Engineer: The target is Immunity protein 10 from Gammaproteobacteria: MGTFAFEAKSVAIEQPVGEFHLVGFADSEFNTNIYLMLQRALEFDDQDVELGMDTYHVEWCGQESSGYGGISQFVLKTNCAEITFSPNTAETLDGLVRLFISFQLSPSEHLALRAALTSIFEGSGCLVVAGA

The starting minibinder has 81 residues: MKKKPTNISGAKEEYETDKFDIVVFKQHVQILPKKGNLKPPRIFGSMIIPEDITEEELKIVLKKIFSQRGISEEEIEKILQ

Backbone model:
Amino acid sequence: MGTFAFEAKSVAIEQPVGEFHLVGFADSEFNTNIYLMLQRALEFDDQDVELGMDTYHVEWCGQESSGYGGISQFVLKTNCAEITFSPNTAETLDGLVRLFISFQLSPSEHLALRAALTSIFEGSGCLVVAGA
Amino acid sequence: MKKKPTNISGAKEEYETDKFDIVVFKQHVQILPKKGNLKPPRIFGSMIIPEDITEEELKIVLKKIFSQRGISEEEIEKILQ
């Protein structure tokens, strides 16, 4: 039943051509303590598939609270995200079941965030864009 | 740590150390172990950073990552010197 909310003073959106997709939400611009980091490789080899690493990676406030997949729903709104984790994943994330992240983004930054999340969650079906 | 040329797309800077390559992107940093391609997707650690991070601030971020992963203060100082 773990629910947490924070304001992301920093939102990282990086999709360098040919490398990866990354979205990060952090409570500060520097020396961050509270963060969610989402990453996805562009391609997966046979070892990735065999190890269950053929999907996005989630890190919540440290490598000890990380894993592949496990978001059952990601609702992207204009100024916030509402994230629900599967029961197995919540156990891995120190009991985190629901996460609410607020932020302030320009329209162009929000479009970039939406595009990066679409790429990260490709094939997972968990992304919901509210008001689209 | 010594700055070196980078050919990684999107990277602003790269630093070489004995055991790790440190790749600085616009809004995050990655610490990569030095290895062939046997396990290329495994990173040692990463963190969100501001675009205008200074080298001094970067070292503070890196020290925190290394410390959280159990690297001793003595070894961290050698890595970052």
């Amino acid at each position: 039943m773990g629910t947490f909310a924070f304001e992301a003073k920093s939102v990282a959106i990086e999709q360098p051509v040919g490398e990866f997709h990354l979205v990060g939400f952090a409570d500060s611009e520097f020396n961050t303590n509270i963060y969610l980091m989402l990453q996805r490789a562009l391609e997966f080899d046979d070892q990735d598939v065999e190890l269950g690493m053929d999907t996005y990676h989630v890190e919540w406030c440290g490598q000890e609270s990380s894993g592949y997949g496990g978001i059952s729903q990601f609702v992207l709104k204009t100024n916030c995200a509402e994230i629900t984790f599967s029961p197995n994943t919540a156990e891995t994330l120190d009991g985190l079941v629901r996460l609410f992240i607020s932020f302030q983004l320009s329209p162009s930054e929000h479009l970039a965030l939406r595009a990066a999340l679409t790429s990260i969650f490709e094939g997972s079906g968990c992304l919901v864009v509210a008001g689209a | 740590m010594k700055k070196k040329p980078t050919n990684i797309s999107g990277a602003k800077e790269e630093y070489e150390t004995d055991k790790f390559d440190i790749v600085v992107f616009k809004q995050h940093v990655q610490i990569l172990p030095k290895k062939g391609n046997l396990k290329p997707p495994r990173i040692f650690g990463s963190m969100i950073i501001p675009e205008d991070i200074t080298e001094e601030e970067l070292k503070i971020v890196l020290k925190k990552i290394f410390s959280q992963r159990g690297i001793s203060e003595e070894e961290i100082e050698k890595i970052l010197q």

Where does it sit?

Analyst: Across the target's strands and adjoining loops. Binder residues 25 to 28 meet target Val11 to Glu14 and Phe20, binder Ile48 rests on the strands, and a binder helix covers target Phe30. Every structure and binding outcome here is a computed prediction, with nothing measured.

Engineer: What do F25Y, Q27M and K64Y do in round one?

Analyst: They are predicted to weaken binding greatly. Binder Tyr25 adds contact with target Pro16, but Met27 gives up hydrogen bonds to the target's Val11 and Ile13 backbone, and Tyr64 loses those to target Thr32 and Asn33. Either loss could matter. The starting design remains the incumbent, the base for further swaps.

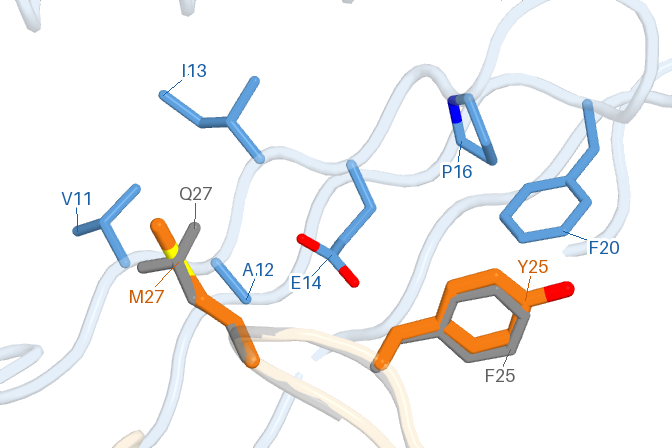
Q27M and F25Y near target Val11 to Glu14, Pro16 and Phe20, with old side chains gray, new ones orange and target residues blue. Dashes in these pictures mark polar contacts in a single prediction; some don't hold up in repeat predictions, and the text doesn't count them.

Engineer: And R69V?

Analyst: It is predicted to be tolerated, with binding about unchanged, so the incumbent stays. The binder loses a salt bridge to target Glu59 and a hydrogen bond to target Gln63, though a new backbone bond from binder Phe44 to that glutamine may compensate.

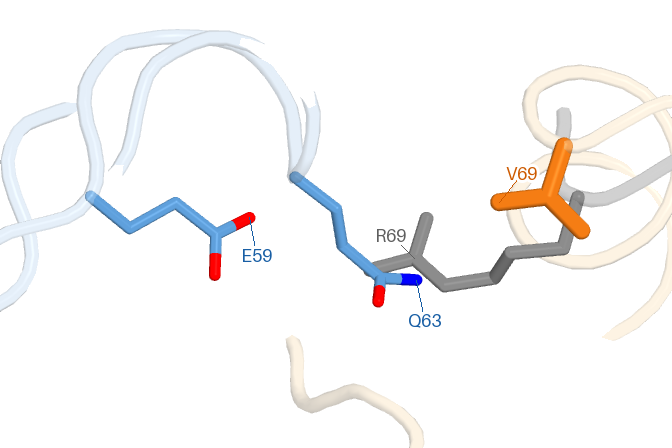
R69V beside target Glu59 and Gln63.

Engineer: What about I43Q?

Analyst: This swap is predicted to strengthen binding and joins the incumbent. Isoleucine only grazes target Gln39, whereas glutamine hydrogen-bonds to it, probably a better match for a polar neighbor.

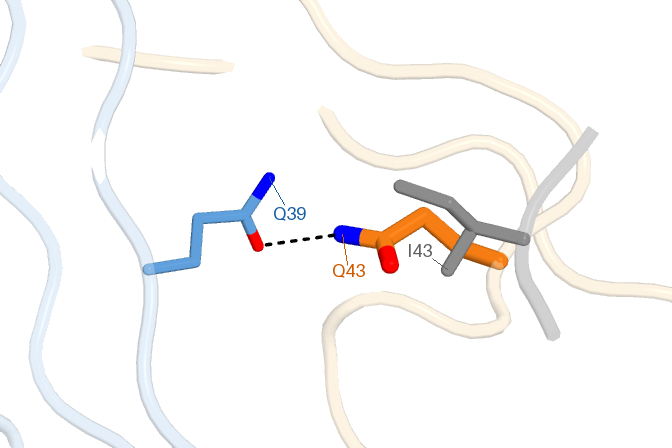
I43Q beside target Gln39.

Engineer: R42Y with M47Q?

Analyst: The pair is predicted to be damaging. Binder Arg42 hydrogen-bonds to target Gln47 and pairs with target Asp48, while uncharged tyrosine hardly reaches either. Binder residue 47 trades packing against target Thr32 and Tyr35 for a bond to the target's Phe30 backbone, apparently too little compensation.

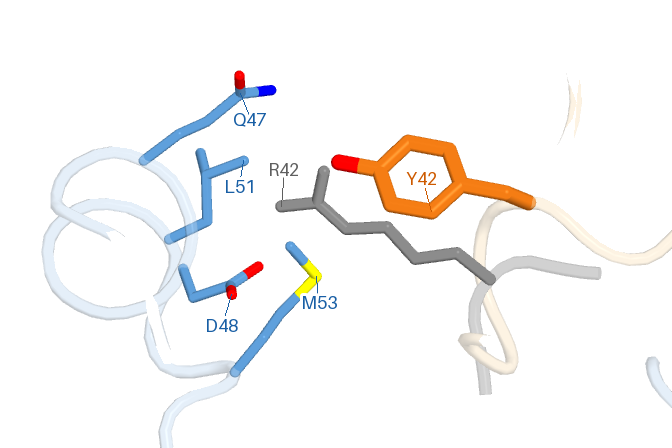
R42Y among target Gln47, Asp48, Leu51 and Met53.

Engineer: How do Q27N and V61F fare?

Analyst: They are predicted to weaken binding sharply. Asparagine, one carbon shorter than glutamine, loses the bonds to target Val11 and Ile13. Binder Phe61 still meets target Phe30, but binder Ile53 and Ile60 no longer do, suggesting crowding.

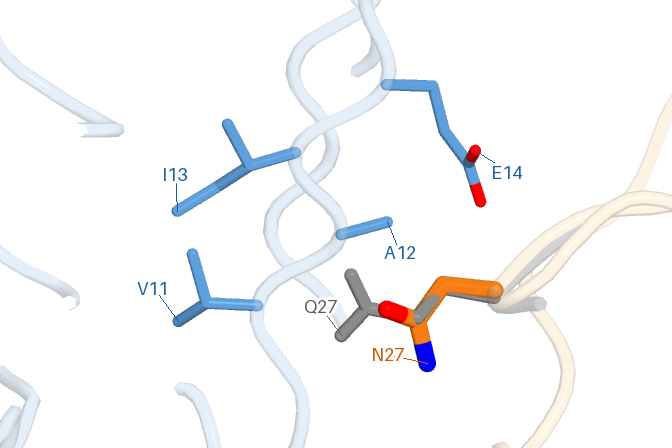
Q27N alongside target Val11 to Glu14.

Engineer: What comes of H28V, K39R and R69Q?

Analyst: Together they are predicted to be advantageous, and all three carry forward. Where binder Lys39 lies against target Ala41, arginine bonds to the target's Glu43 backbone and forms a salt bridge with its Asp48. Binder Val28 loses histidine's hydrogen bonds but still contacts target Glu14 and Leu22, and binder Gln69 retains the bond to target Gln63. Arginine plausibly helps, though its effect is not isolated.

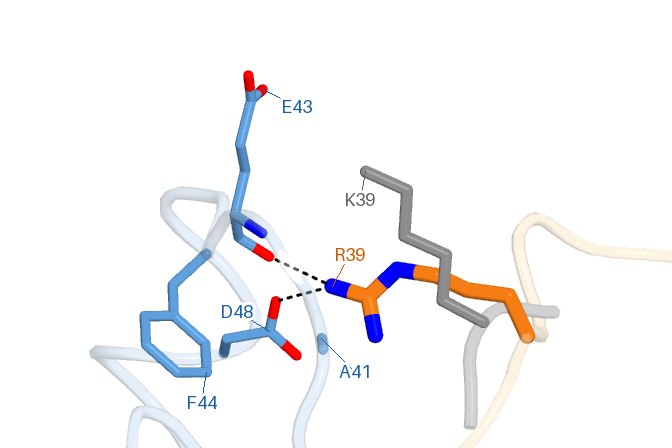
K39R near target Ala41, Glu43, Phe44 and Asp48.

Engineer: S46I and I49H?

Analyst: These are predicted to be severely damaging, and no reliable bound arrangement emerges. In the incumbent, binder Ser46 sits against target Met37 and bonds to target Gln39, while binder Ile49 only brushes target Glu29. Replacing the small serine may spoil the fit, but that is conjecture.

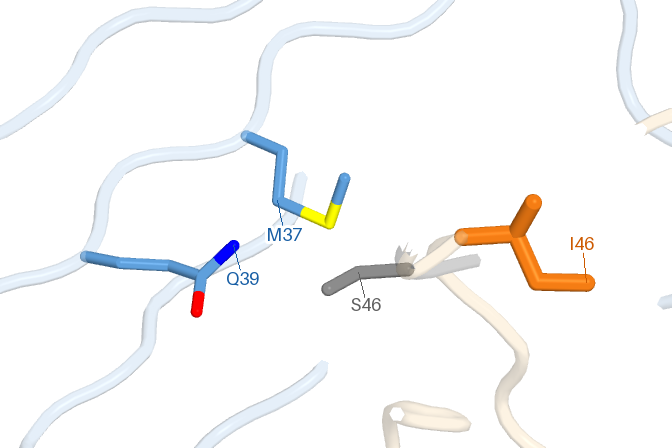
S46I laid onto the earlier design's pose, near target Met37 and Gln39.

Engineer: What does I53Y do alone?

Analyst: It is predicted to weaken binding. Isoleucine leans on target Phe30, whereas tyrosine finds no lasting partner, perhaps because its ring fits poorly there.

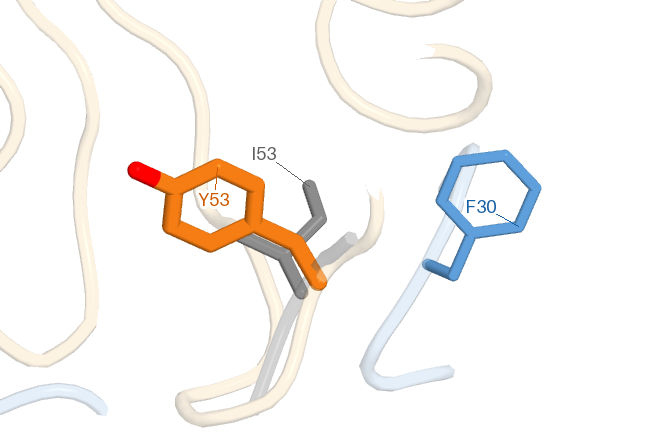
I53Y beside target Phe30.

Engineer: How about Q27E, V28N and I49N?

Analyst: This round is predicted to weaken binding drastically. The binder cannot be placed with confidence, so its new contacts are unknown. Glutamate lacks the amide hydrogens binder Gln27 offers the target backbone and might repel target Glu14, while binder Asn28 would put a polar group by target Leu22.

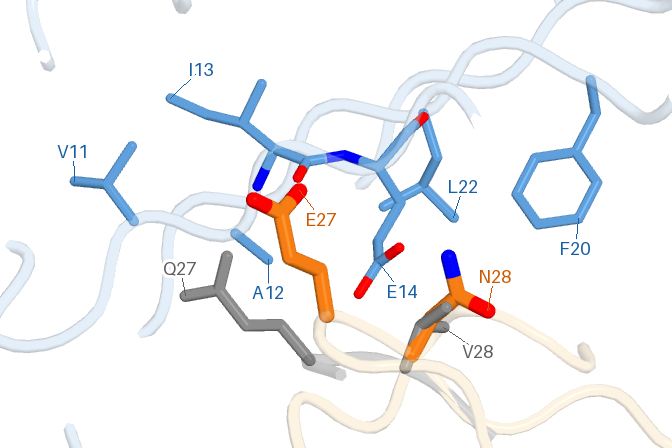
Q27E and V28N laid onto the earlier design's pose, near target Val11 to Glu14, Phe20 and Leu22.

Engineer: And E57F?

Analyst: It is predicted to be highly damaging. Both side chains contact target Phe30, so local contacts do not explain it. Elsewhere, binder Ile8, Pro40 and Pro41 lose packing, which may reflect a wider shift.

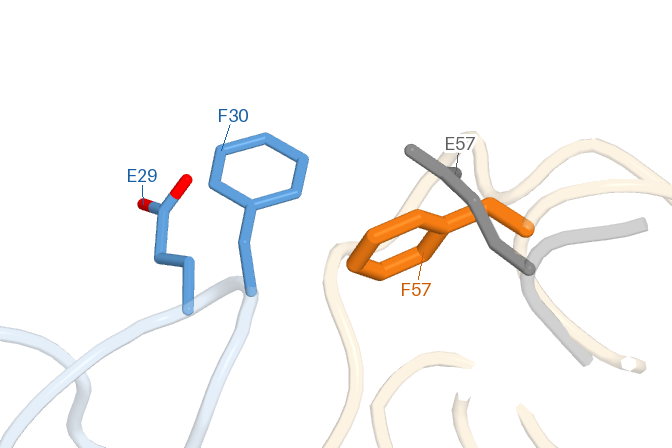
E57F beside target Glu29 and Phe30.

Engineer: What happens with K64I?

Analyst: Binding is predicted to weaken. Lysine donates hydrogen bonds to the target's Thr32 backbone and Asn33. Isoleucine merely skims target Asn31, so the long, polar side chain seems important.

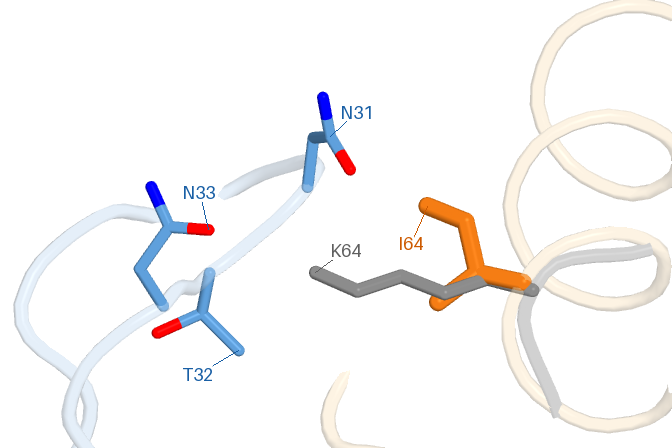
K64I near target Asn31, Thr32 and Asn33.

Engineer: Q30F together with P41S?

Analyst: They are predicted to strengthen binding, giving a new incumbent. Binder residue 30 loses its bond to target Gln39 but now presents an aromatic ring to target Phe20. Binder Ser41 replaces proline's packing with a hydrogen bond to target Asp48 and a backbone bond to target Tyr68. Binder Leu38 also gains contact with target Glu19 and Phe20. Either swap could drive the gain.

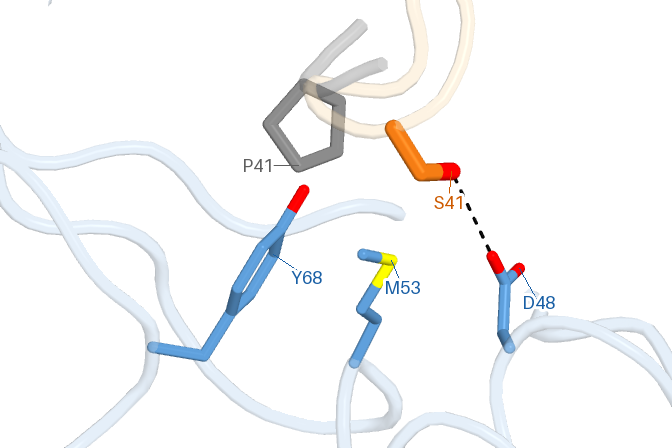
P41S near target Asp48, Met53 and Tyr68, with the old binder laid onto the new pose.

Engineer: What if that position then takes S41V?

Analyst: The swap is predicted to be damaging. Valine touches target Met53 but makes neither of serine's bonds, and binder Arg39 and Arg42 lose their salt bridges to target Asp45. Serine appears to help position this loop.

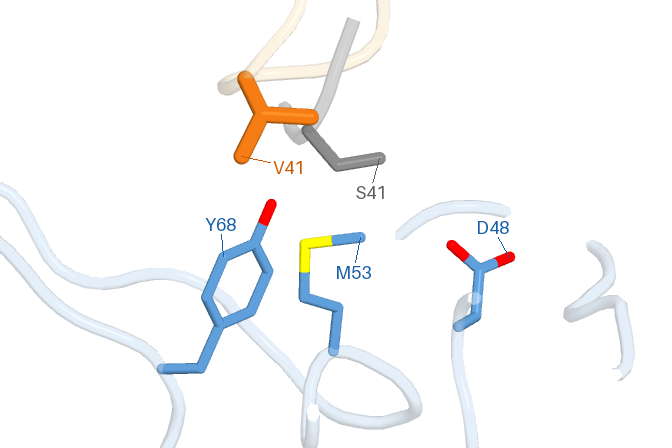
S41V near target Asp48, Met53 and Tyr68.

Engineer: How does I48Y fare?

Analyst: It is predicted to weaken binding greatly. Isoleucine covers the target's small Ala12, Gly24 and Ala26. Tyrosine gains a hydrogen bond to target Ser10 but leaves Gly24, and binder Gln27 loses its bond to target Val11. The ring is probably too bulky for this patch.

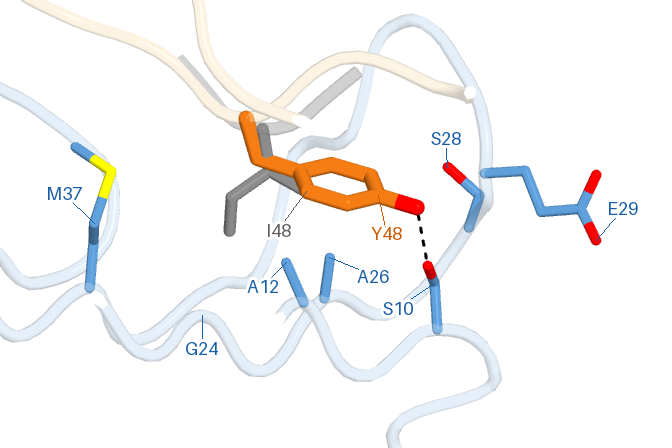
I48Y among target Ser10, Ala12, Gly24, Ala26 and Glu29.

Engineer: K26Y and L38Q?

Analyst: That combination is predicted to be very damaging. Binder residue 26 loses its backbone bond to target Glu14. Binder Gln38 keeps leucine's contact with target Phe20 and bonds to the target's Glu19 backbone, but binder Ser9 and Ser41 lose bonds to target Val17 and Asp48, respectively. The loops may be pulled out of place.

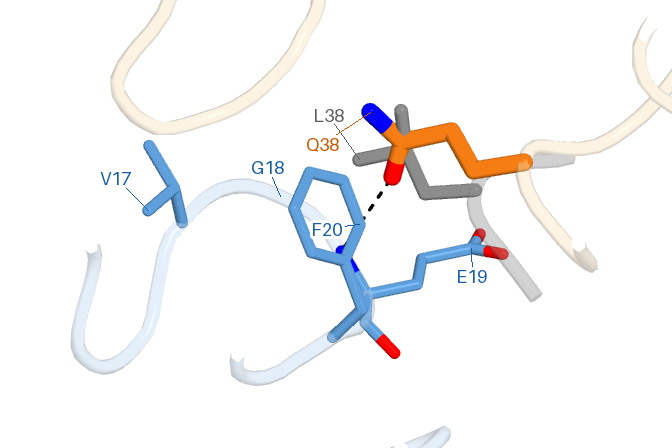
L38Q beside target Val17 to Phe20.

Engineer: What about F30M with M47Q?

Analyst: They are predicted to weaken binding. Binder Met30 still meets target Phe20, but binder Gln47 largely loses methionine's packing against target Tyr35. Both rounds containing M47Q fare worse, which hints that this packing matters without isolating it.

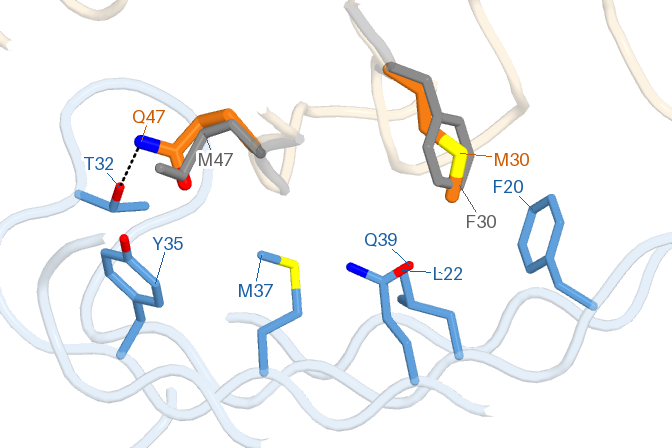
F30M and M47Q near target Phe20, Leu22, Thr32 and Tyr35.

Engineer: And V28L, Q43H and K64L?

Analyst: The trio is predicted to be severely damaging. Binder Leu28 adds contact with target Phe20, but His43 loses the bond to target Gln39, and Leu64 exchanges bonds to target Thr32 and Asn33 for packing against target Asn31. Extra nonpolar contact seemingly cannot replace those hydrogen bonds.

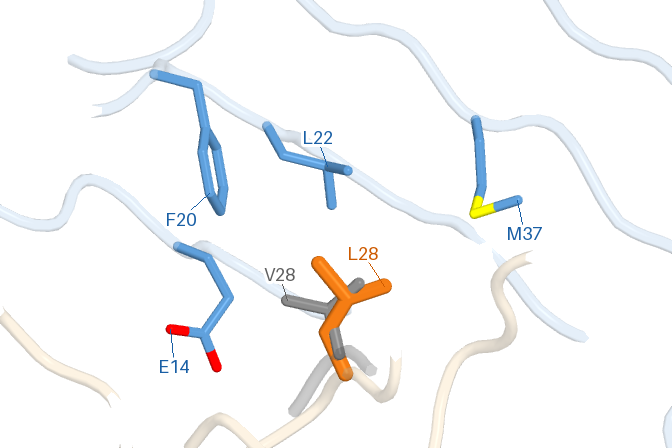
V28L among target Glu14, Phe20, Leu22 and Met37.

Engineer: Which design comes out best?

Analyst: The incumbent carrying H28V, Q30F, K39R, P41S, I43Q and R69Q. Its interface is confidently modeled, and it is predicted to bind far more strongly than the start.

Its sequence is: MKKKPTNISGAKEEYETDKFDIVVFKQVVFILPKKGNLRPSRQFGSMIIPEDITEEELKIVLKKIFSQQGISEEEIEKILQ

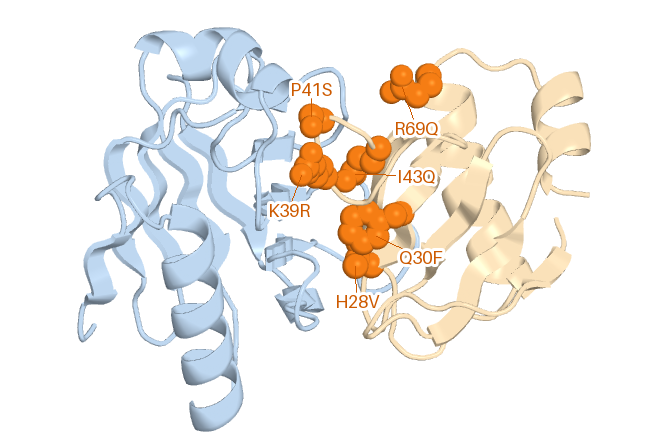
The whole final complex, with the target pale blue, the binder pale orange and side chains that differ from the start as orange spheres.

Engineer: So what does this target want from a binder?

Analyst: The predictions favor polar side chains with enough reach: binder Gln27 for the target's Val11 and Ile13 backbone, and binder Lys64 for target Thr32 and Asn33. They also favor a polar, positively charged binder loop, with Arg39 and Arg42 facing target Asp45 and Asp48, Ser41 bonding to target Asp48 and Tyr68, and Gln43 meeting target Gln39.

The favored packing uses binder Ile48 over the target's alanine and glycine patch, Met47 against target Tyr35, and Val28 against target Leu22. Binder Phe25, Phe30 and Leu38 gather around target Phe20, while binder Pro50, Glu57, Ile60 and Val61 surround target Phe30. Binder position 69 looks permissive.

The predictions argue against aromatic replacements at binder positions 48, 53 and 57, and against nonpolar ones at 41 and 64. Replacing binder Gln27 also looks risky, though that evidence comes entirely from combined swaps.